Client: Which surface of the target does this antibody Fv cover?

Consultant: The target is a DUF2635 domain-containing protein, and the starting design covers a short helix and the loop that follows it. All structures and outcomes here come from structure prediction, so real binding may differ.

Client: Here are the sequences, each numbered sequentially along its chain.

Target: MLVKAAPNIKFPREDKPRNYIEQEPVDVPESAYYHRALLDGDLVPADAVTQAAPAPTAPSAPKPKADTASQASAD

Starting design: VH: QVQLQESGPGLVKPSQTLSLTCTVSAYSLTKKFIWNWIRQHPGKGLEWIGYINRSGVTYYNPSLKSRVTISRDTSKNQFSLKLSSVTAADTAVYYCARLDTETGFDSWGQGTTLTVSS VL: DIQMTQSPSSLSASVGDRVTITCRASQNIDDLLAWYQQKPGKVPKPLIYSASKLESGVPSRFSGSGSGTDFTLTISSLQPEDVATYFCHQFLYESLTFGAGTKLELK

This is the structural model for those sequences.
């Protein structure tokens, strides 16, 4: 699915947590990690219209889960 | 503690647009959480209508998507539902509710009954 | 969209009985499932989150289990105040889905 970060957010990738999703759209797997980010509004669909979010004082990204990634891969 | 309260008309005529407002106290709509509209038909289960998240992005139930608009007024800390072209099938109790992606729905309004008159 | 199939649709049991209610997702939802209790004329009350974690103030006779697609709510010893409708709810995907509910009554 094609996503980008909300304004003023750097969102860590599930597979490479030191690499960030920013304002440039990227294609990501349909995993629990990325779906949670879409729910929370830290990531948005690539064509979404958003208001600038206040910079978070702490990261809001969900923790990567090995079980979640393994289950998604098995599907 | 966070409080949600629905307001709007109790009675609407067929083909009109239902307009409901949820007023949120003690927590900012743009800080965190996911702000939902949910309805319950008489004697039936819960039906999710849609939500707006902290970034202002909306998601809608595919079965209602063509008739639904959810919006917010951050200056009043309110979010609203418009449901167009109502029929008797839209008669229900309408709730606003806060969703935490970790713990689920943790706060509900008391609900407002909408009746669509024939 | 994810379908949540909840069973049974209704159930009668006696005080002290062990009650089991199931919820099945049409796709893997990991452990991102919650259970709610709704008493007549009341708003839904959270019971269980993350499939198995008890909400604050919920009696220990309630428990949840499962992951992936098959989930169970258990009441170990039914009490009169447990008469309610119980709903499951998935919140992995953006299109949120509730189960149809299970009405629990006393015999």
């Amino acid at each position: 699915m094609l996503v980008k970060a909300a304004p003023n957010i750097k969102f860590p990738r599930e597979d490479k947590p030191r690499n960030y999703i920013e304002q440039e759209p990227v294609d990501v797997p349909e995993s629990a990690y990325y779906h949670r980010a879409l729910l929370d509004g830290d990531l948005v669909p690539a064509d979404a219209v958003t208001q600038a979010a206040p910079a978070p004082t702490a990261p809001s990204a969900p923790k990567p889960k090995a079980d979640t990634a393994s289950q998604a891969s098995a599907d | 503690q966070v409080q949600l309260q629905e307001s709007g008309p109790g009675l609407v005529k067929p083909s009109q647009t239902l307009s409901l407002t949820c007023t949120v106290s003690a927590y900012s709509l743009t800080k965190k959480f996911i702000w939902n509209w949910i309805r319950q038909h008489p004697g039936k289960g819960l039906e999710w209508i849609g939500y707006i998240n902290r970034s202002g992005v909306t998601y809608y139930n595919p079965s209602l998507k063509s008739r639904v608009t959810i919006s917010r007024d951050t200056s009043k800390n309110q979010f609203s539902l418009k449901l167009s072209s109502v029929t008797a099938a839209d008669t229900a109790v309408y709730y606003c509710a806060r969703l935490d992606t970790e713990t689920g729905f943790d706060s509900w309004g008391q609900g407002t009954t909408l009746t669509v008159s024939s | 969209d994810i379908q949540m199939t909840q069973s049974p649709s209704s159930l009668s049991a006696s005080v002290g009985d062990r009650v089991t209610i199931t919820c099945r997702a049409s796709q893997n939802i990991d452990d991102l499932l919650a259970w709610y209790q709704q008493k007549p004329g009341k708003v839904p009350k959270p019971l269980i989150y993350s499939a198995s974690k008890l909400e604050s103030g919920v009696p220990s006779r309630f428990s949840g289990s499962g992951s992936g697609t098959d989930f169970t709510l258990t009441i170990s010893s039914l009490q009169p105040e447990d008469v309610a409708t119980y709903f499951c709810h998935q919140f992995l995907y953006e299109s949120l889905t509730f189960g149809a509910g299970t009405k629990l009554e006393l015999k």

I use H: and L: for the binder's heavy and light chains, and no prefix for the target. What does H:F33M do to this first template?

Consultant: H:F33, in CDR-H1, has no consistent contact with the target. Predicted affinity falls, so the template stays. Methionine makes no contact either; the ring may support the loop's shape, but the contacts do not explain the loss.

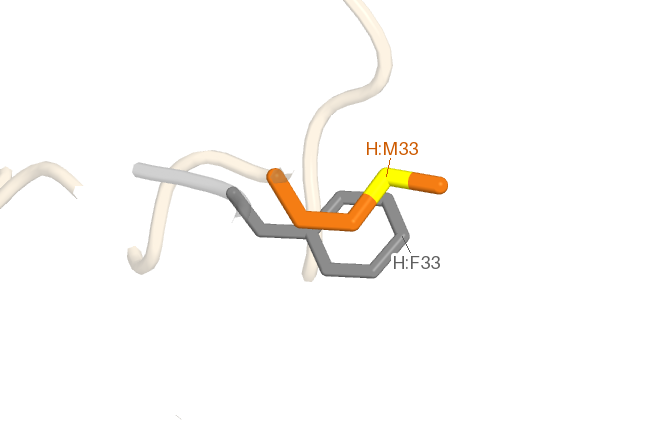
H:F33M, with no target residue near enough to draw; close-ups show old side chains in gray, new ones in orange and target residues in blue. Each close-up shows one of several predicted models, with close polar atoms joined by dashes; the text goes by what most predictions agree on, which may be fewer bonds.

Client: What about H:Y59I+L:D31L+L:F91Y?

Consultant: H:Y59 grazes L38 and P45, L:F91 grazes L39, and L:D31 is clear of the target. The set is predicted to be neutral and is not kept. H:I59 and L:L31 touch nothing on the target, while L:Y91 still brushes L39, so little seems to be at stake.

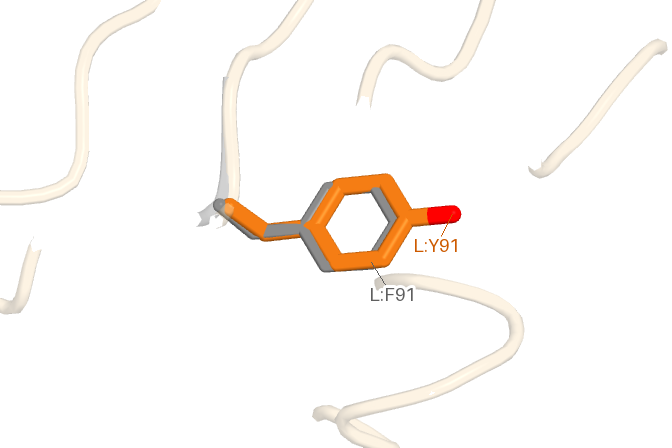
L:F91Y, with no target residue close enough to show.

Client: And H:K32R+L:L32V?

Consultant: H:K32 has no regular partner on the target, and L:L32 only skims R36. The pair outperforms the template in silico and replaces it. Neither new residue holds a contact in this round. The binder settles differently, but the cause of the gain is unclear.

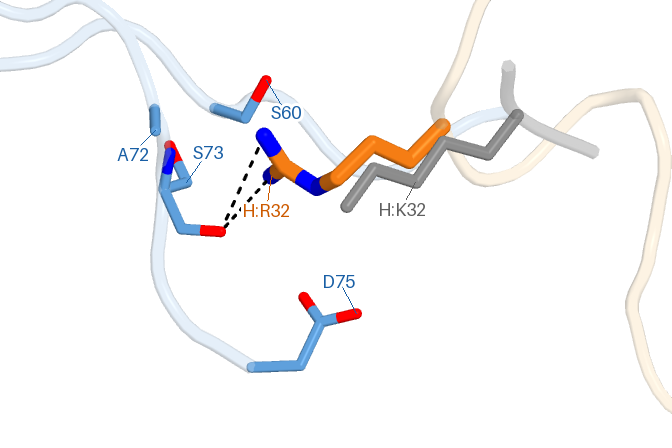
H:K32R with target residues S60, A72, S73 and D75.

Client: How does L:F91L fare?

Consultant: The phenylalanine, in CDR-L3, lies at the fringe of L39. Leucine is predicted to impair binding and is dropped. It still brushes L39, but H:T101 loses its contact with R36. Since tyrosine is tolerated in the earlier set, an aromatic ring here may help position the neighboring CDR-H3.

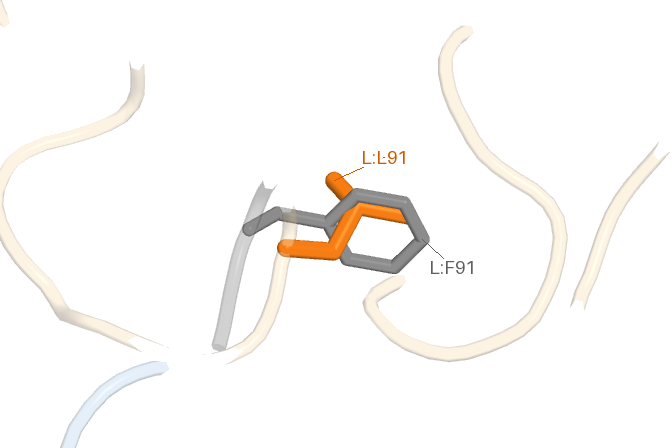
L:F91L, with the old binder overlaid on the new pose and no target residue within drawing range.

Client: What happens with H:Y59F?

Consultant: This CDR-H2 tyrosine lightly touches L38 and P45. Removing its hydroxyl is predicted to be neutral, so the template keeps tyrosine. Phenylalanine rests against P45 without evident benefit. With isoleucine also tolerated, the position looks peripheral.

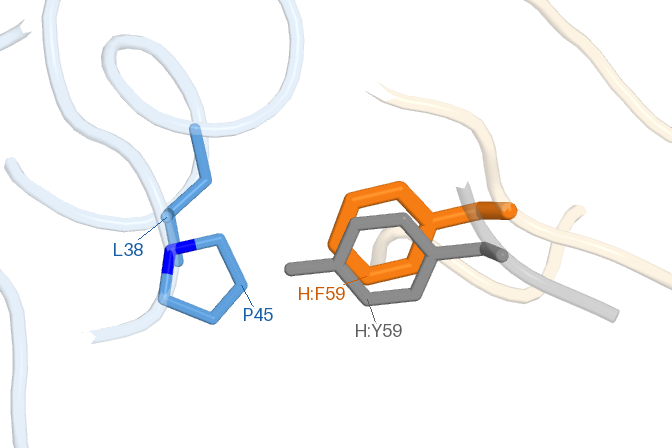
H:Y59F beside target residues L38 and P45.

Client: And L:L92F?

Consultant: L:L92 sits against A32 in the target helix. Predicted affinity rises, and the substitution joins the template. Phenylalanine reaches S31 and H35 as well as A32. Its broad, flat ring probably covers this end of the helix better than leucine does.

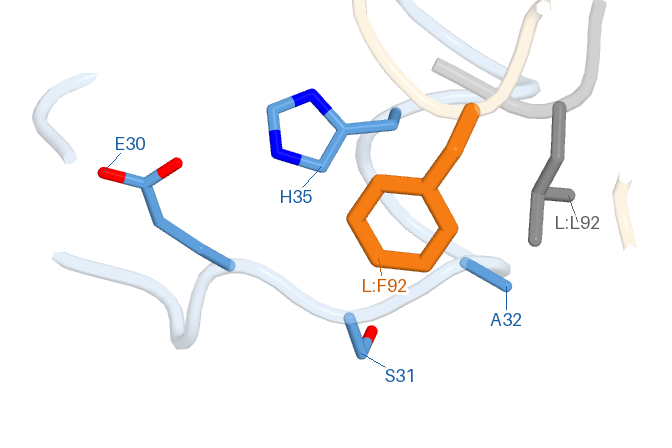
L:L92F with target residues E30, S31, A32 and H35.

Client: What does H:I34L+H:S55N+H:T58Y do?

Consultant: H:I34 lies against L39 and D40. H:S55 nestles against G41 and hydrogen-bonds to its backbone, while H:T58 makes no lasting contact. The set is predicted to be severely damaging and is discarded. H:Y58 reaches A53 and P54, but H:L34 keeps only L39, and H:N55 keeps the hydrogen bond without the close fit. H:N53 also loses its bond to the L38 backbone, and L:E94 its packing against H35. A disturbed central fit probably outweighs the new outer contacts, though no single substitution can be blamed.

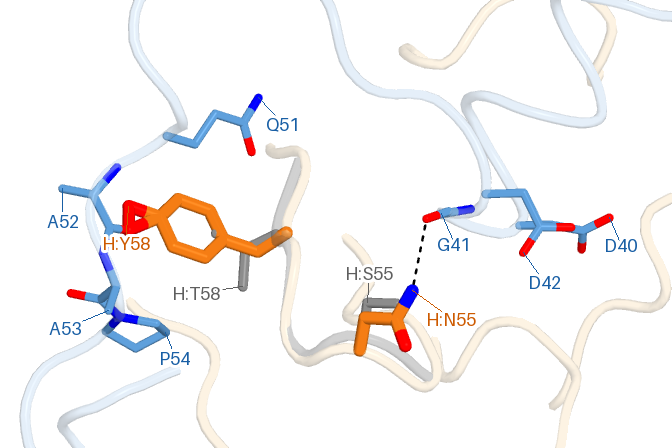
H:S55N+H:T58Y, with the old binder overlaid, near target residues D40, G41, D42 and Q51 to P54.

Client: How about H:G56R+L:E94P?

Consultant: H:G56 has no stable contact, whereas L:E94 hydrogen-bonds to H35 and lies against H35, L38 and L39. The pair underperforms in silico and is left out. H:R56 gains a salt bridge to D75 and a backbone hydrogen bond with S73, and L:F92 adds one with H35. Proline, however, touches D67 instead of the helix. Losing the glutamate's hold plausibly costs more than the target's tail offers.

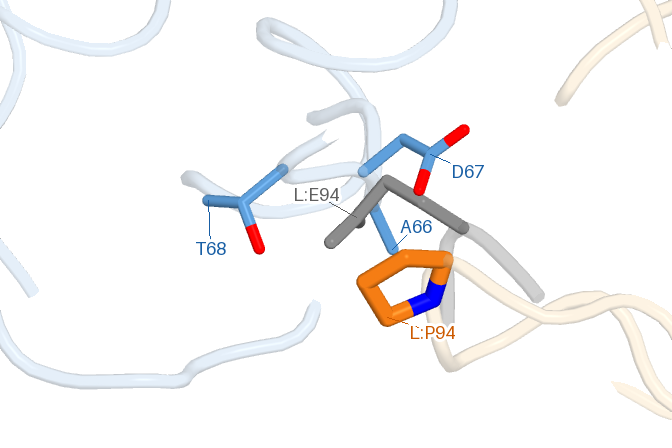
L:E94P, with the old binder overlaid, near target residues A66, D67 and T68.

Client: And H:R54L+H:G56D?

Consultant: H:R54 forms a salt bridge with D42, and H:G56 is unengaged. Together the substitutions are predicted to be deleterious, so the template stands. Leucine merely brushes D40 and G41, and aspartate finds no partner. Removing a positive charge and adding a negative one probably suits this acidic loop poorly.

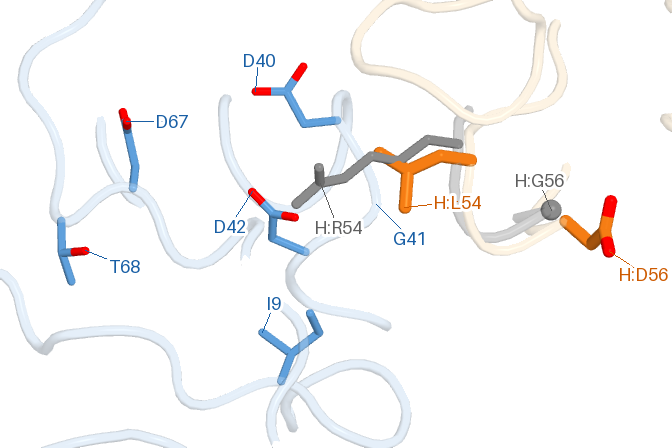
H:R54L+H:G56D with target residues I9, D40, G41, D42, D67 and T68.

Client: What comes of H:G56Y+H:T101R+L:E94W?

Consultant: H:G56 is free of the target, H:T101 in CDR-H3 leans on R36 and L39, and L:E94 holds H35, L38 and L39. Predicted affinity falls sharply, and the set is rejected. H:Y56 reaches A74, and H:R101 forms a salt bridge with D40 but gives up R36 and L39. L:W94 only skims H35, without the hydrogen bond. These bulky residues may be too large to sit closely against the helix.

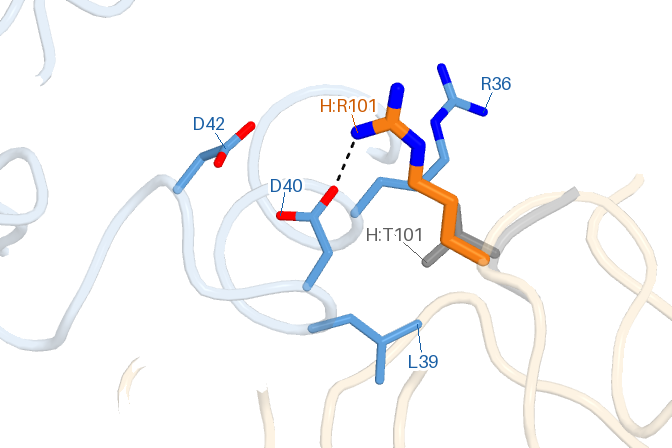
H:T101R, with the old binder overlaid, among target residues R36, L39, D40 and D42.

Client: What about H:E102D?

Consultant: H:E102 has no dependable contact in the template. Shortening it is predicted to be tolerated, with no real gain, so glutamate stays. Aspartate forms a salt bridge with R36, while L:E94 slips off L39. The two effects may cancel, or an exposed ion pair may simply be worth little.

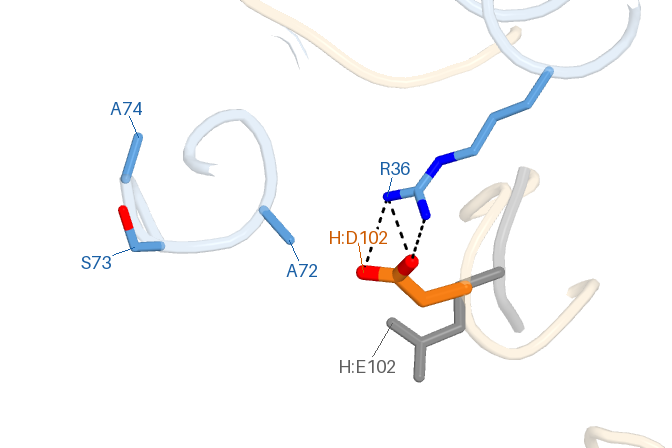
H:E102D with target residues R36, A72, S73 and A74.

Client: And H:I52V+L:Y93S?

Consultant: H:I52 does not engage the target, and L:Y93 rests on H35. The pair is predicted to be neutral and is not adopted. Valine remains out of contact, and serine just brushes H35 and L39, suggesting that L:93 does not need a ring.

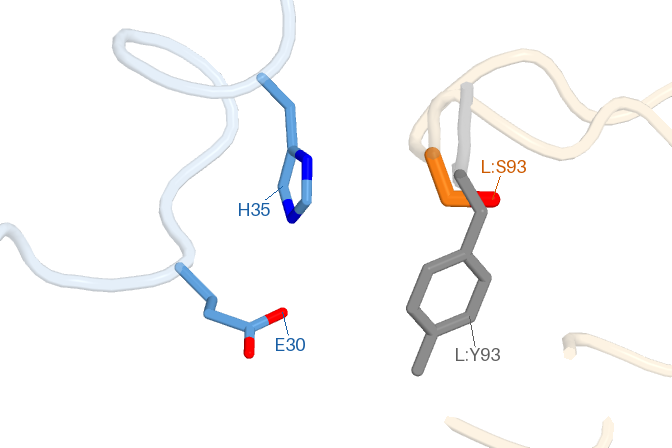
L:Y93S near target residues E30 and H35.

Client: What does H:N53S+L:D30T+L:F91Y do?

Consultant: H:N53 hydrogen-bonds to the backbone of L38 and L39 and lies against D40. L:D30 grazes A32, and L:F91 grazes L39. The set is predicted to impair binding greatly, leaving the template unchanged. The new light-chain residues keep those faint contacts, but H:S53 loses both hydrogen bonds. H:S55 also loosens from G41, and L:E94 lets go of H35. Serine is the likeliest cause, perhaps too short to reach the backbone at the helix end, although it is not tested alone.

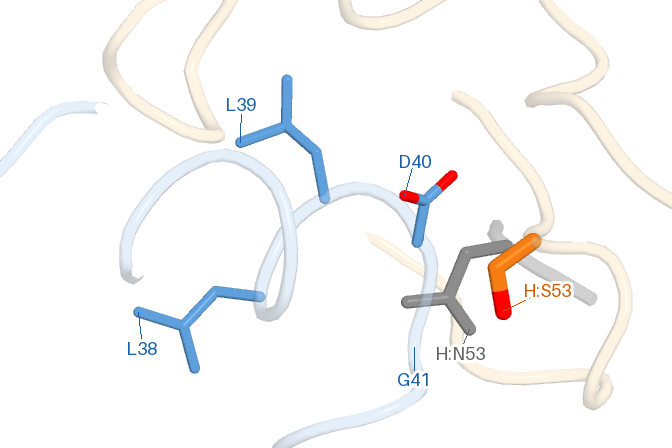
H:N53S with target residues L38, L39, D40 and G41.

Client: How does H:G56V+H:T101S+L:Y93N fare?

Consultant: H:G56 has no partner, H:T101 contacts R36 and L39, and L:Y93 contacts H35. The combination is predicted to be advantageous and becomes the template. H:V56 meets Q51, H:S101 keeps both contacts and hydrogen-bonds to D40, and L:N93 stays against H35, though L:E94 loses L39. Compact polar residues may fit the helix more easily, but the credit cannot be divided among the three.

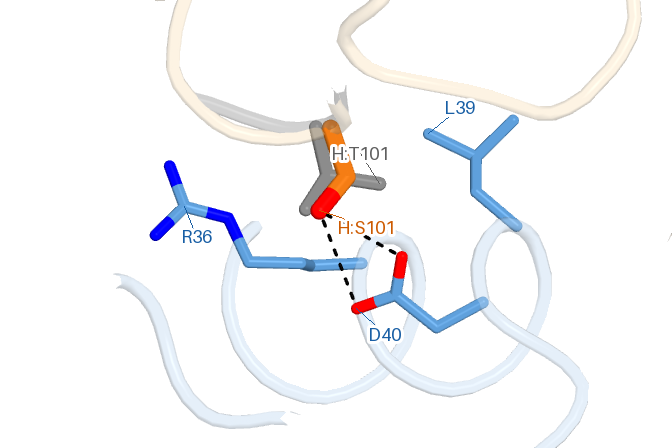
H:T101S, with the old binder overlaid, beside target residues R36, L39 and D40.

Client: And L:D30L+L:F92W+L:N93Y?

Consultant: L:D30 skims A32, L:F92 covers S31, A32 and H35, and L:N93 touches H35. This round underperforms by a wide margin in silico and is not carried forward. L:L30 meets S31 and L:Y93 spreads over H35, L38 and L39, but L:W92 retains only H35. L:E94 loses its hold on H35, and H:V57 leaves V44. Tyrosine sits comfortably at L:93 in earlier templates, so the tryptophan or the combined bulk may be displacing the binder.

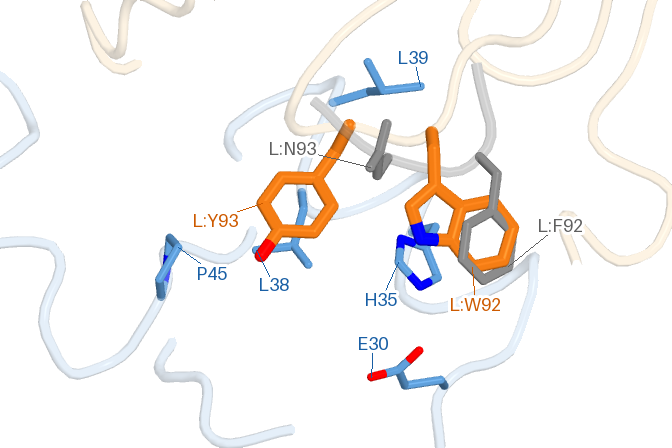
L:F92W+L:N93Y, with the old binder overlaid, near target residues E30, H35, L38, L39 and P45.

Client: Which design is best overall?

Consultant: The one carrying H:K32R+H:G56V+H:T101S+L:L32V+L:L92F+L:Y93N. It far outperforms the start in silico, and its interface is predicted with confidence. In this complex H:R32 also hydrogen-bonds to S73.

Final design: VH: QVQLQESGPGLVKPSQTLSLTCTVSAYSLTKRFIWNWIRQHPGKGLEWIGYINRSVVTYYNPSLKSRVTISRDTSKNQFSLKLSSVTAADTAVYYCARLDSETGFDSWGQGTTLTVSS VL: DIQMTQSPSSLSASVGDRVTITCRASQNIDDVLAWYQQKPGKVPKPLIYSASKLESGVPSRFSGSGSGTDFTLTISSLQPEDVATYFCHQFFNESLTFGAGTKLELK

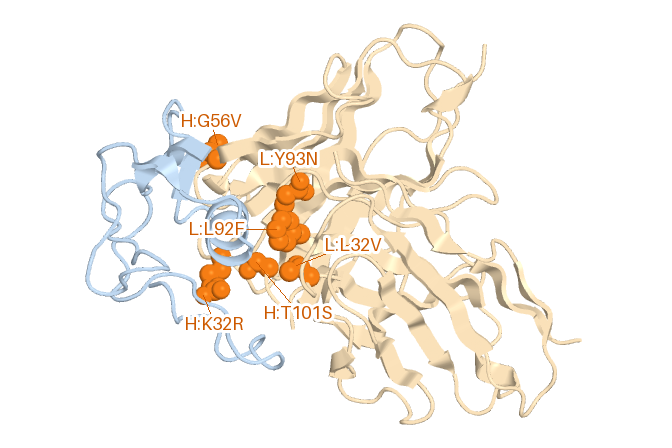
The whole final complex, with the target in pale blue, the binder in pale orange and side chains that differ from the start as orange spheres.

Client: So what does this target want from a binder?

Consultant: The predictions favor a close fit around H35 to D42. On the heavy chain, that means asparagine at H:53 for the L38 and L39 backbone, a positive charge at H:54 for D42, and small hydroxyl residues at H:55 and H:101 for G41 and D40. H:I34 and H:Y51 supply nonpolar surface against L39, and H:V57 against V44. On the light chain, they favor an aromatic ring at L:91, phenylalanine at L:92 across S31, A32 and H35, and glutamate at L:94 bonded to H35. H:59, H:102 and L:93 look more forgiving.

Much of this is inferred from combined substitutions. With that caution, the predictions argue against bulky replacements beside the helix, extra negative charge near the acidic loop, and trading central hydrogen bonds for contacts with the target's tail.